Student: What chemical problem does this site on the carrier domain-containing protein from Actinomycetota pose for a nanobody?

Tutor: It is a mostly helical surface beside a loop, where small hydrophobic groups lie among charged and polar ones. A binder has to cover the former without leaving the latter short of partners. Every structure and binding effect we discuss is computed, not measured.

Student: The target sequence is: MSNVLTDHTIKTLLVAVGADPAIETTDFDASFEDLDLDSLARAEFAARVREATGVDVEDRLDPTVTPSAVRRMVLDQLSTVDG

The starting nanobody is: QVQLAESGGGLVQPGGSLRLSCSASGGDPKLYEMGWYRQAPGKQRELVASILLLSAPLTNYADSVKGRFTISRDNVEKRVYLEMNNLKPEDTAVYYCNANSVSGEYWGQGTQVTVSS

Numbering runs sequentially along each chain, with no antibody scheme. Each design is compared with the incumbent, the best so far. What does K30D in the binder's CDR1 do?

Tutor: Predicted affinity decreases. K30 only grazes the target's E51, and with aspartate no reliable binding pose emerges. Repulsion from that glutamate is a plausible cause.

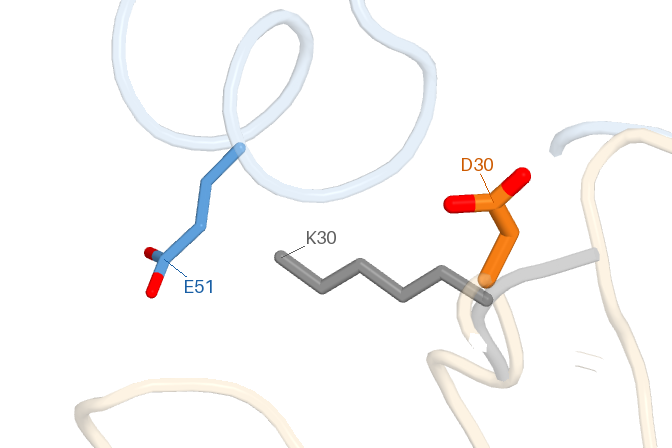
K30D beside the target's E51, with the old side chain gray, the new one orange and target residues blue, as in all the close-ups. These views use one predicted model apiece and draw its polar contacts as dashes; the text goes by what most predictions agree on, which may be fewer bonds.

Student: What about S103W, in CDR3?

Tutor: The modelled interface is essentially unchanged. Serine and tryptophan both just brush the target's M1, so the large ring apparently finds little to cover. The starting design remains the incumbent.

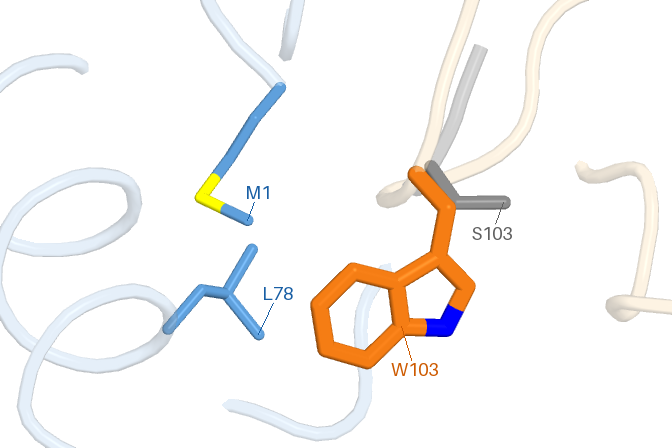
S103W with the target's M1 and L78.

Student: And L53D, in CDR2?

Tutor: That design is inferior by the score. Neither residue keeps a lasting contact with the target, so the contacts do not explain the loss.

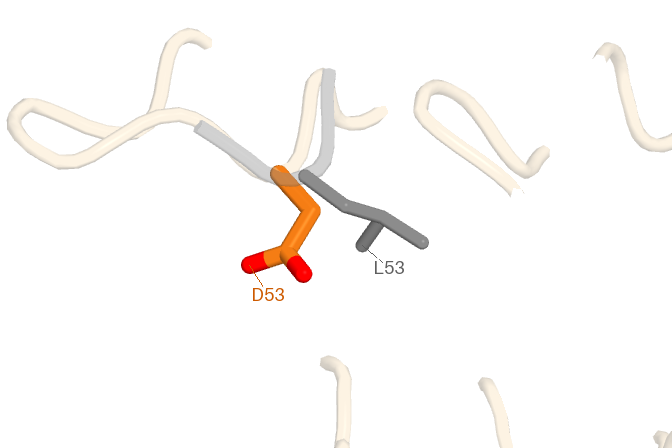
L53D, with no target residue near enough to draw.

Student: How does G104A in CDR3 fare?

Tutor: Predicted affinity increases, and this becomes the incumbent. Again, neither residue makes a persistent target contact. Alanine restricts the backbone more than glycine and might steady the loop, but that is conjecture.

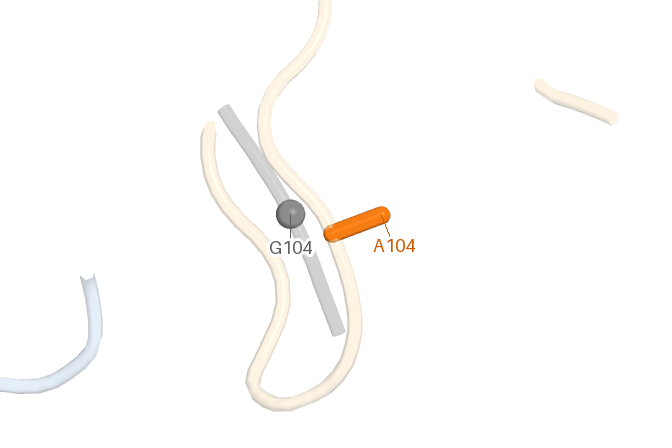
G104A, with no target residue within drawing range.

Student: With A104 in place, what follows from L54R in CDR2?

Tutor: The modelled interface deteriorates sharply. L54 lies against the target's R48, E51 and A52, and the arginine variant has no dependable pose. Leucine can cover alanine and the hydrocarbon stems of charged residues. Arginine probably brings too much length and charge into that space, close to R48.

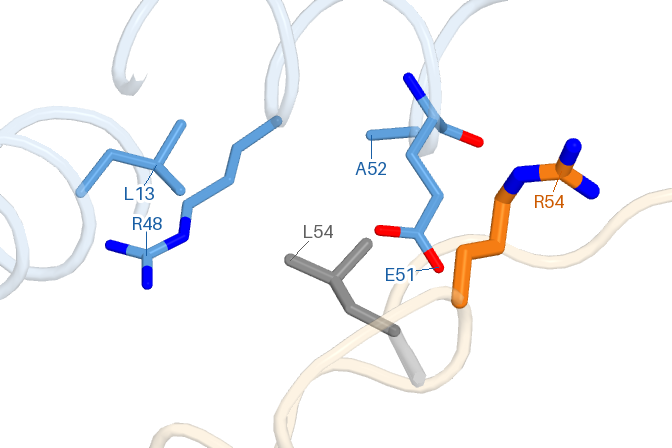
L54R laid onto the earlier design's pose, with the target's L13, R48, E51 and A52.

Student: What happens with Y32L, back in CDR1?

Tutor: It is far inferior by the score. Y32 rests on the target's V4 and A52 and hydrogen-bonds to the backbone of L5. With leucine, the binder cannot be placed with confidence. Leucine is hydrophobic, but lacks both the flat ring and the hydroxyl, and either could matter.

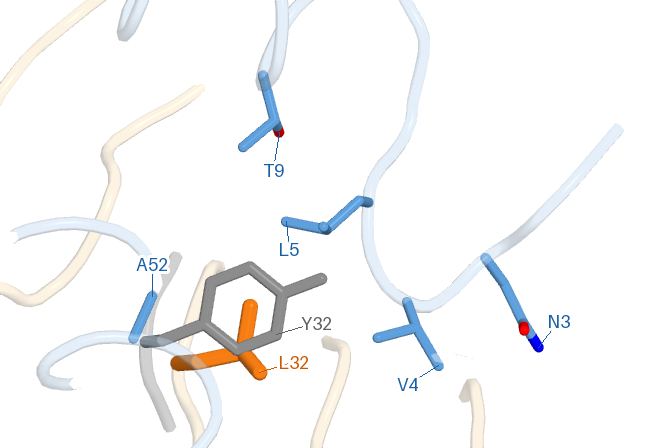
Y32L among the target's N3, V4, L5, T9 and A52.

Student: And Y32F?

Tutor: Predicted affinity decreases. Phenylalanine keeps the packing on V4 and A52 but loses the bond to L5, and the binder's L52 also loses contact with the target's T12. Since only the hydroxyl is removed, that group appears to help anchor the binder.

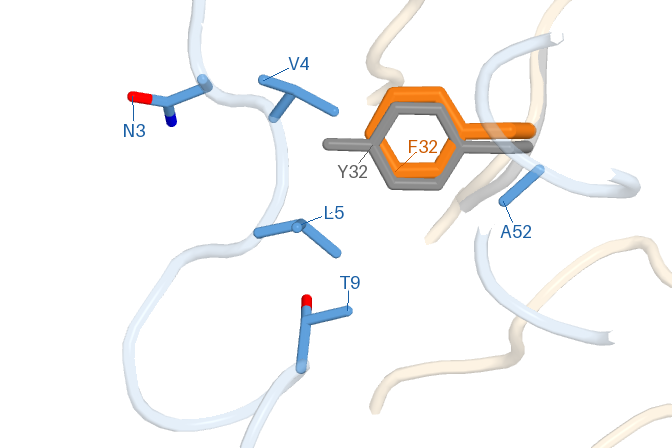
Y32F with the target's N3, V4, L5, T9 and A52.

Student: What does S55R do in CDR2?

Tutor: The modelled interface improves, making G104A/S55R the incumbent. S55 hydrogen-bonds to the target's E51 through both backbone and side chain. Arginine keeps the backbone bond and turns the side-chain interaction into a salt bridge, which likely explains the gain. The same residue fares very differently at neighboring position 54, so a charge seems to need the right placement as well as a nearby partner.

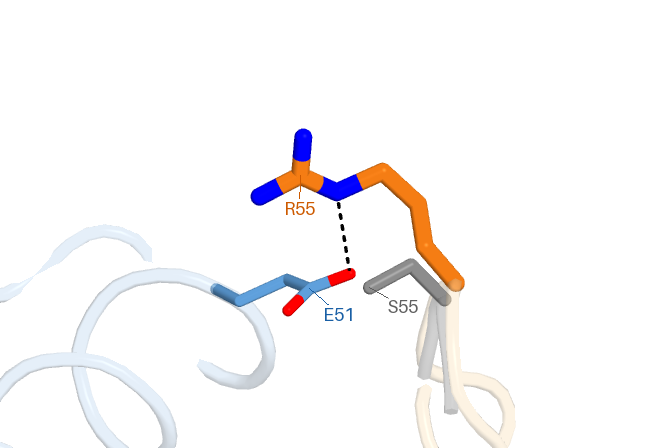
S55R next to the target's E51.

Student: On that background, how does Y32I compare?

Tutor: Predicted affinity decreases steeply. In this incumbent, Y32 bonds to the L5 backbone and sits against A52, whereas isoleucine yields no trustworthy pose. Like leucine, it presumably cannot stand in for a ring with a polar tip.

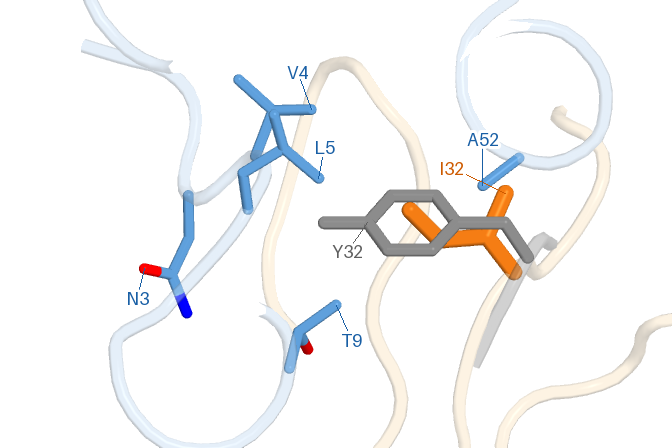
Y32I with the target's N3, V4, L5, T9 and A52.

Student: What about Y32D?

Tutor: The design is much inferior by the score. The model finds no convincing arrangement to replace the one with tyrosine on L5 and A52. Aspartate is polar, but it is short and would put a charge where the ring covers hydrophobic surface.

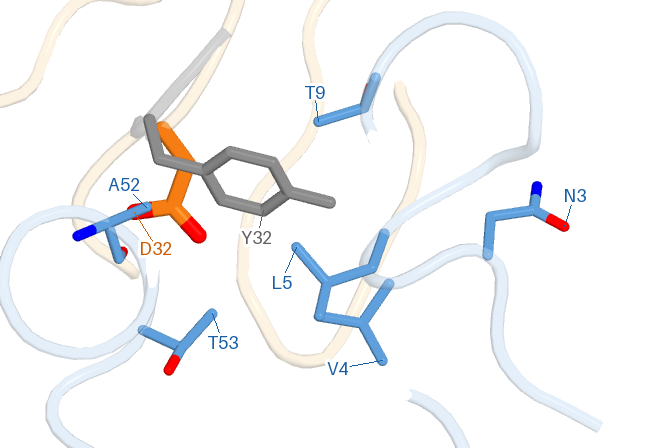
Y32D laid onto the earlier design's pose, with the target's N3, V4, L5, T9, A52 and T53.

Student: And K30R?

Tutor: Predicted affinity decreases. K30 now hydrogen-bonds to the backbone of the target's E51. Arginine bonds to the backbones of E51 and A52, and the binder's E33 gains a bond to the target's T6. These added contacts do not account for the decline. With both aspartate and arginine inferior to lysine, charge alone cannot describe this position.

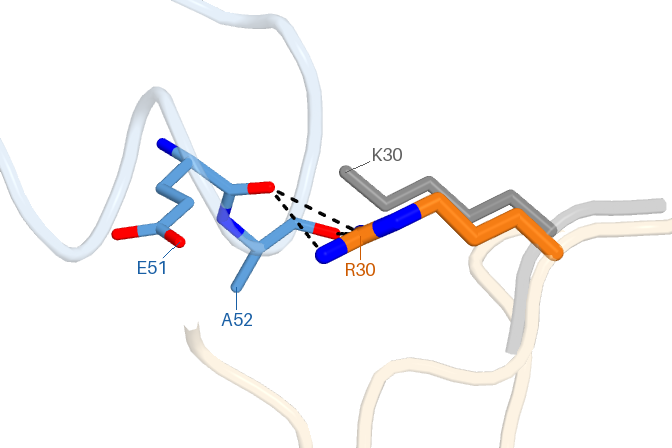
K30R beside the target's E51 and A52.

Student: What is the result of S50K, in CDR2?

Tutor: The modelled interface deteriorates badly. S50 makes only glancing contact with the target's H8 in the incumbent, and lysine leaves the pose uncertain. A long, flexible chain ending in a positive charge may have no suitable partner there.

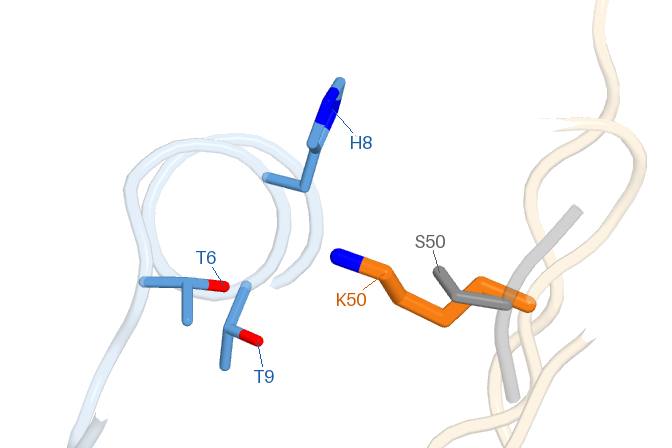
S50K with the target's T6, H8 and T9.

Student: How about V102Y, in CDR3?

Tutor: There is a large decrease in predicted affinity. V102 nestles against the target's T53 and L78, while tyrosine gives no credible pose. The spot seems to fit a compact hydrophobic group and may lack room for the ring.

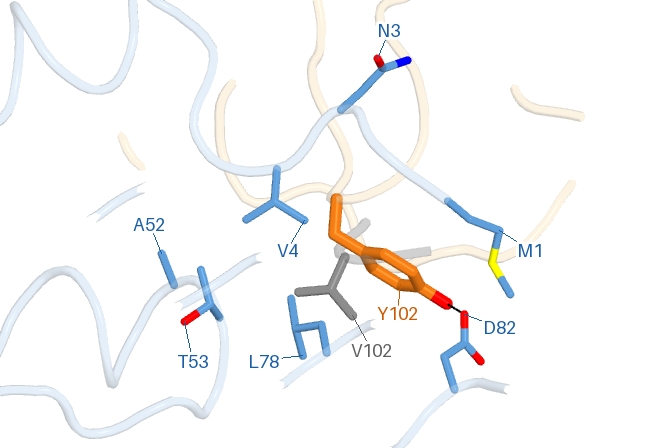
V102Y with the target's M1, N3, V4, A52, T53, L78 and D82.

Student: What does Y32F do now that R55 is present?

Tutor: It is far inferior by the score, a larger loss than before. Phenylalanine again lies on V4 and A52 without the bond to L5. The contacts do not show why the penalty grows, but both backgrounds favor the hydroxyl.

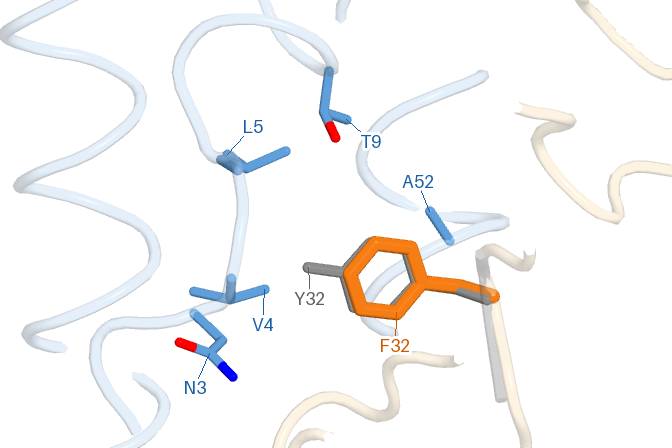
Y32F on the G104A/S55R background, with the target's N3, V4, L5, T9 and A52.

Student: And Y32S?

Tutor: The modelled interface deteriorates greatly, and no secure pose is found. Serine has a hydroxyl, but is probably too short to reach L5 or cover A52. Taken together, the variants suggest that tyrosine's ring both packs and holds its hydroxyl at the right distance.

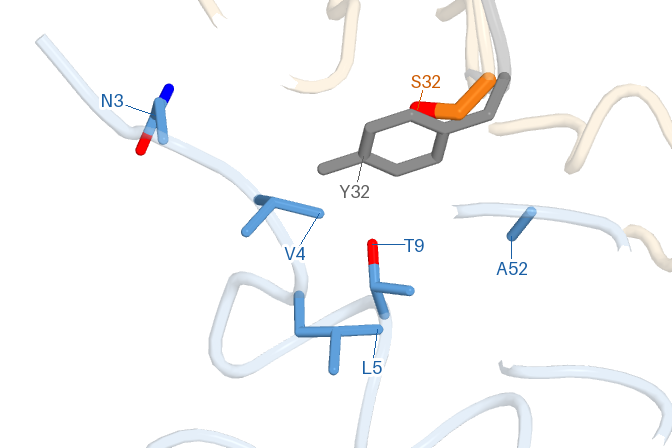
Y32S with the target's N3, V4, L5, T9 and A52.

Student: What does S50H give?

Tutor: Predicted affinity increases, and we have a new incumbent. Where serine hardly meets the target's H8, histidine packs against it and hydrogen-bonds to T12. A compact, largely neutral ring seems to fill this space in a way lysine cannot.

The binder's other residues adjust too. Y32 trades its bond to the L5 backbone for one to the V4 backbone and gains packing on T9. E33 gives up its bond and packing with H8 and bonds to T6. The gain may therefore reflect this whole rearrangement.

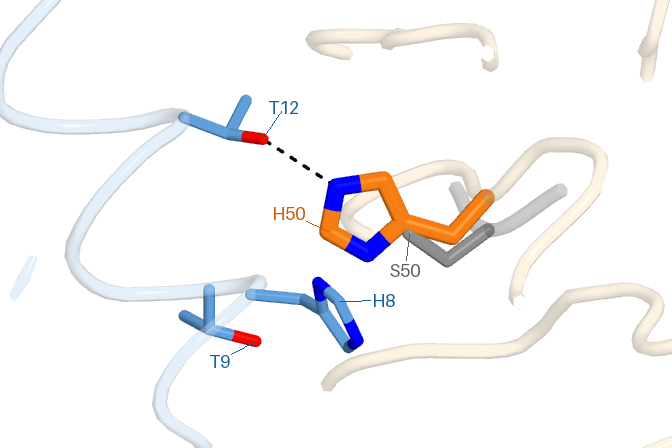
S50H with the target's H8, T9 and T12.

Student: Which design is best overall?

Tutor: S50H/S55R/G104A is far superior to the start by the score, and its interface is predicted with confidence. Its sequence is: QVQLAESGGGLVQPGGSLRLSCSASGGDPKLYEMGWYRQAPGKQRELVAHILLLRAPLTNYADSVKGRFTISRDNVEKRVYLEMNNLKPEDTAVYYCNANSVSAEYWGQGTQVTVSS

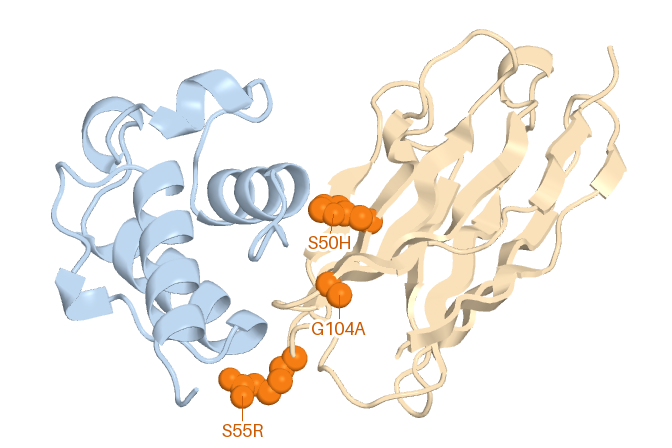
The whole final complex, with the target pale blue, the binder pale orange and the side chains that differ from the start as orange spheres.

Student: So what does this target want from a binder?

Tutor: The predictions favor tyrosine at binder position 32, with its ring against the target's V4, L5, T9 and A52 and hydrogen bonds to the backbone of the N-terminal loop. They favor moderately sized hydrophobic residues at L54, against R48, E51 and A52, and at V102, against V4, T53 and L78. The target's E51 is best served by arginine at 55 and lysine at 30, and its H8 and T12 by histidine at 50. Alanine is preferred to glycine at 104, for reasons the contacts leave open.

The binder's E33 also bonds to T6 and T9, while Y37, L47, L52, L58 and N60 cover the helix from H8 to A16, though none of these is tested by mutation. The predictions argue against replacing Y32, arginine at 54, lysine at 50, a bulky ring at 102, aspartate at 30 or 53, and arginine at 30 despite its extra hydrogen bonding.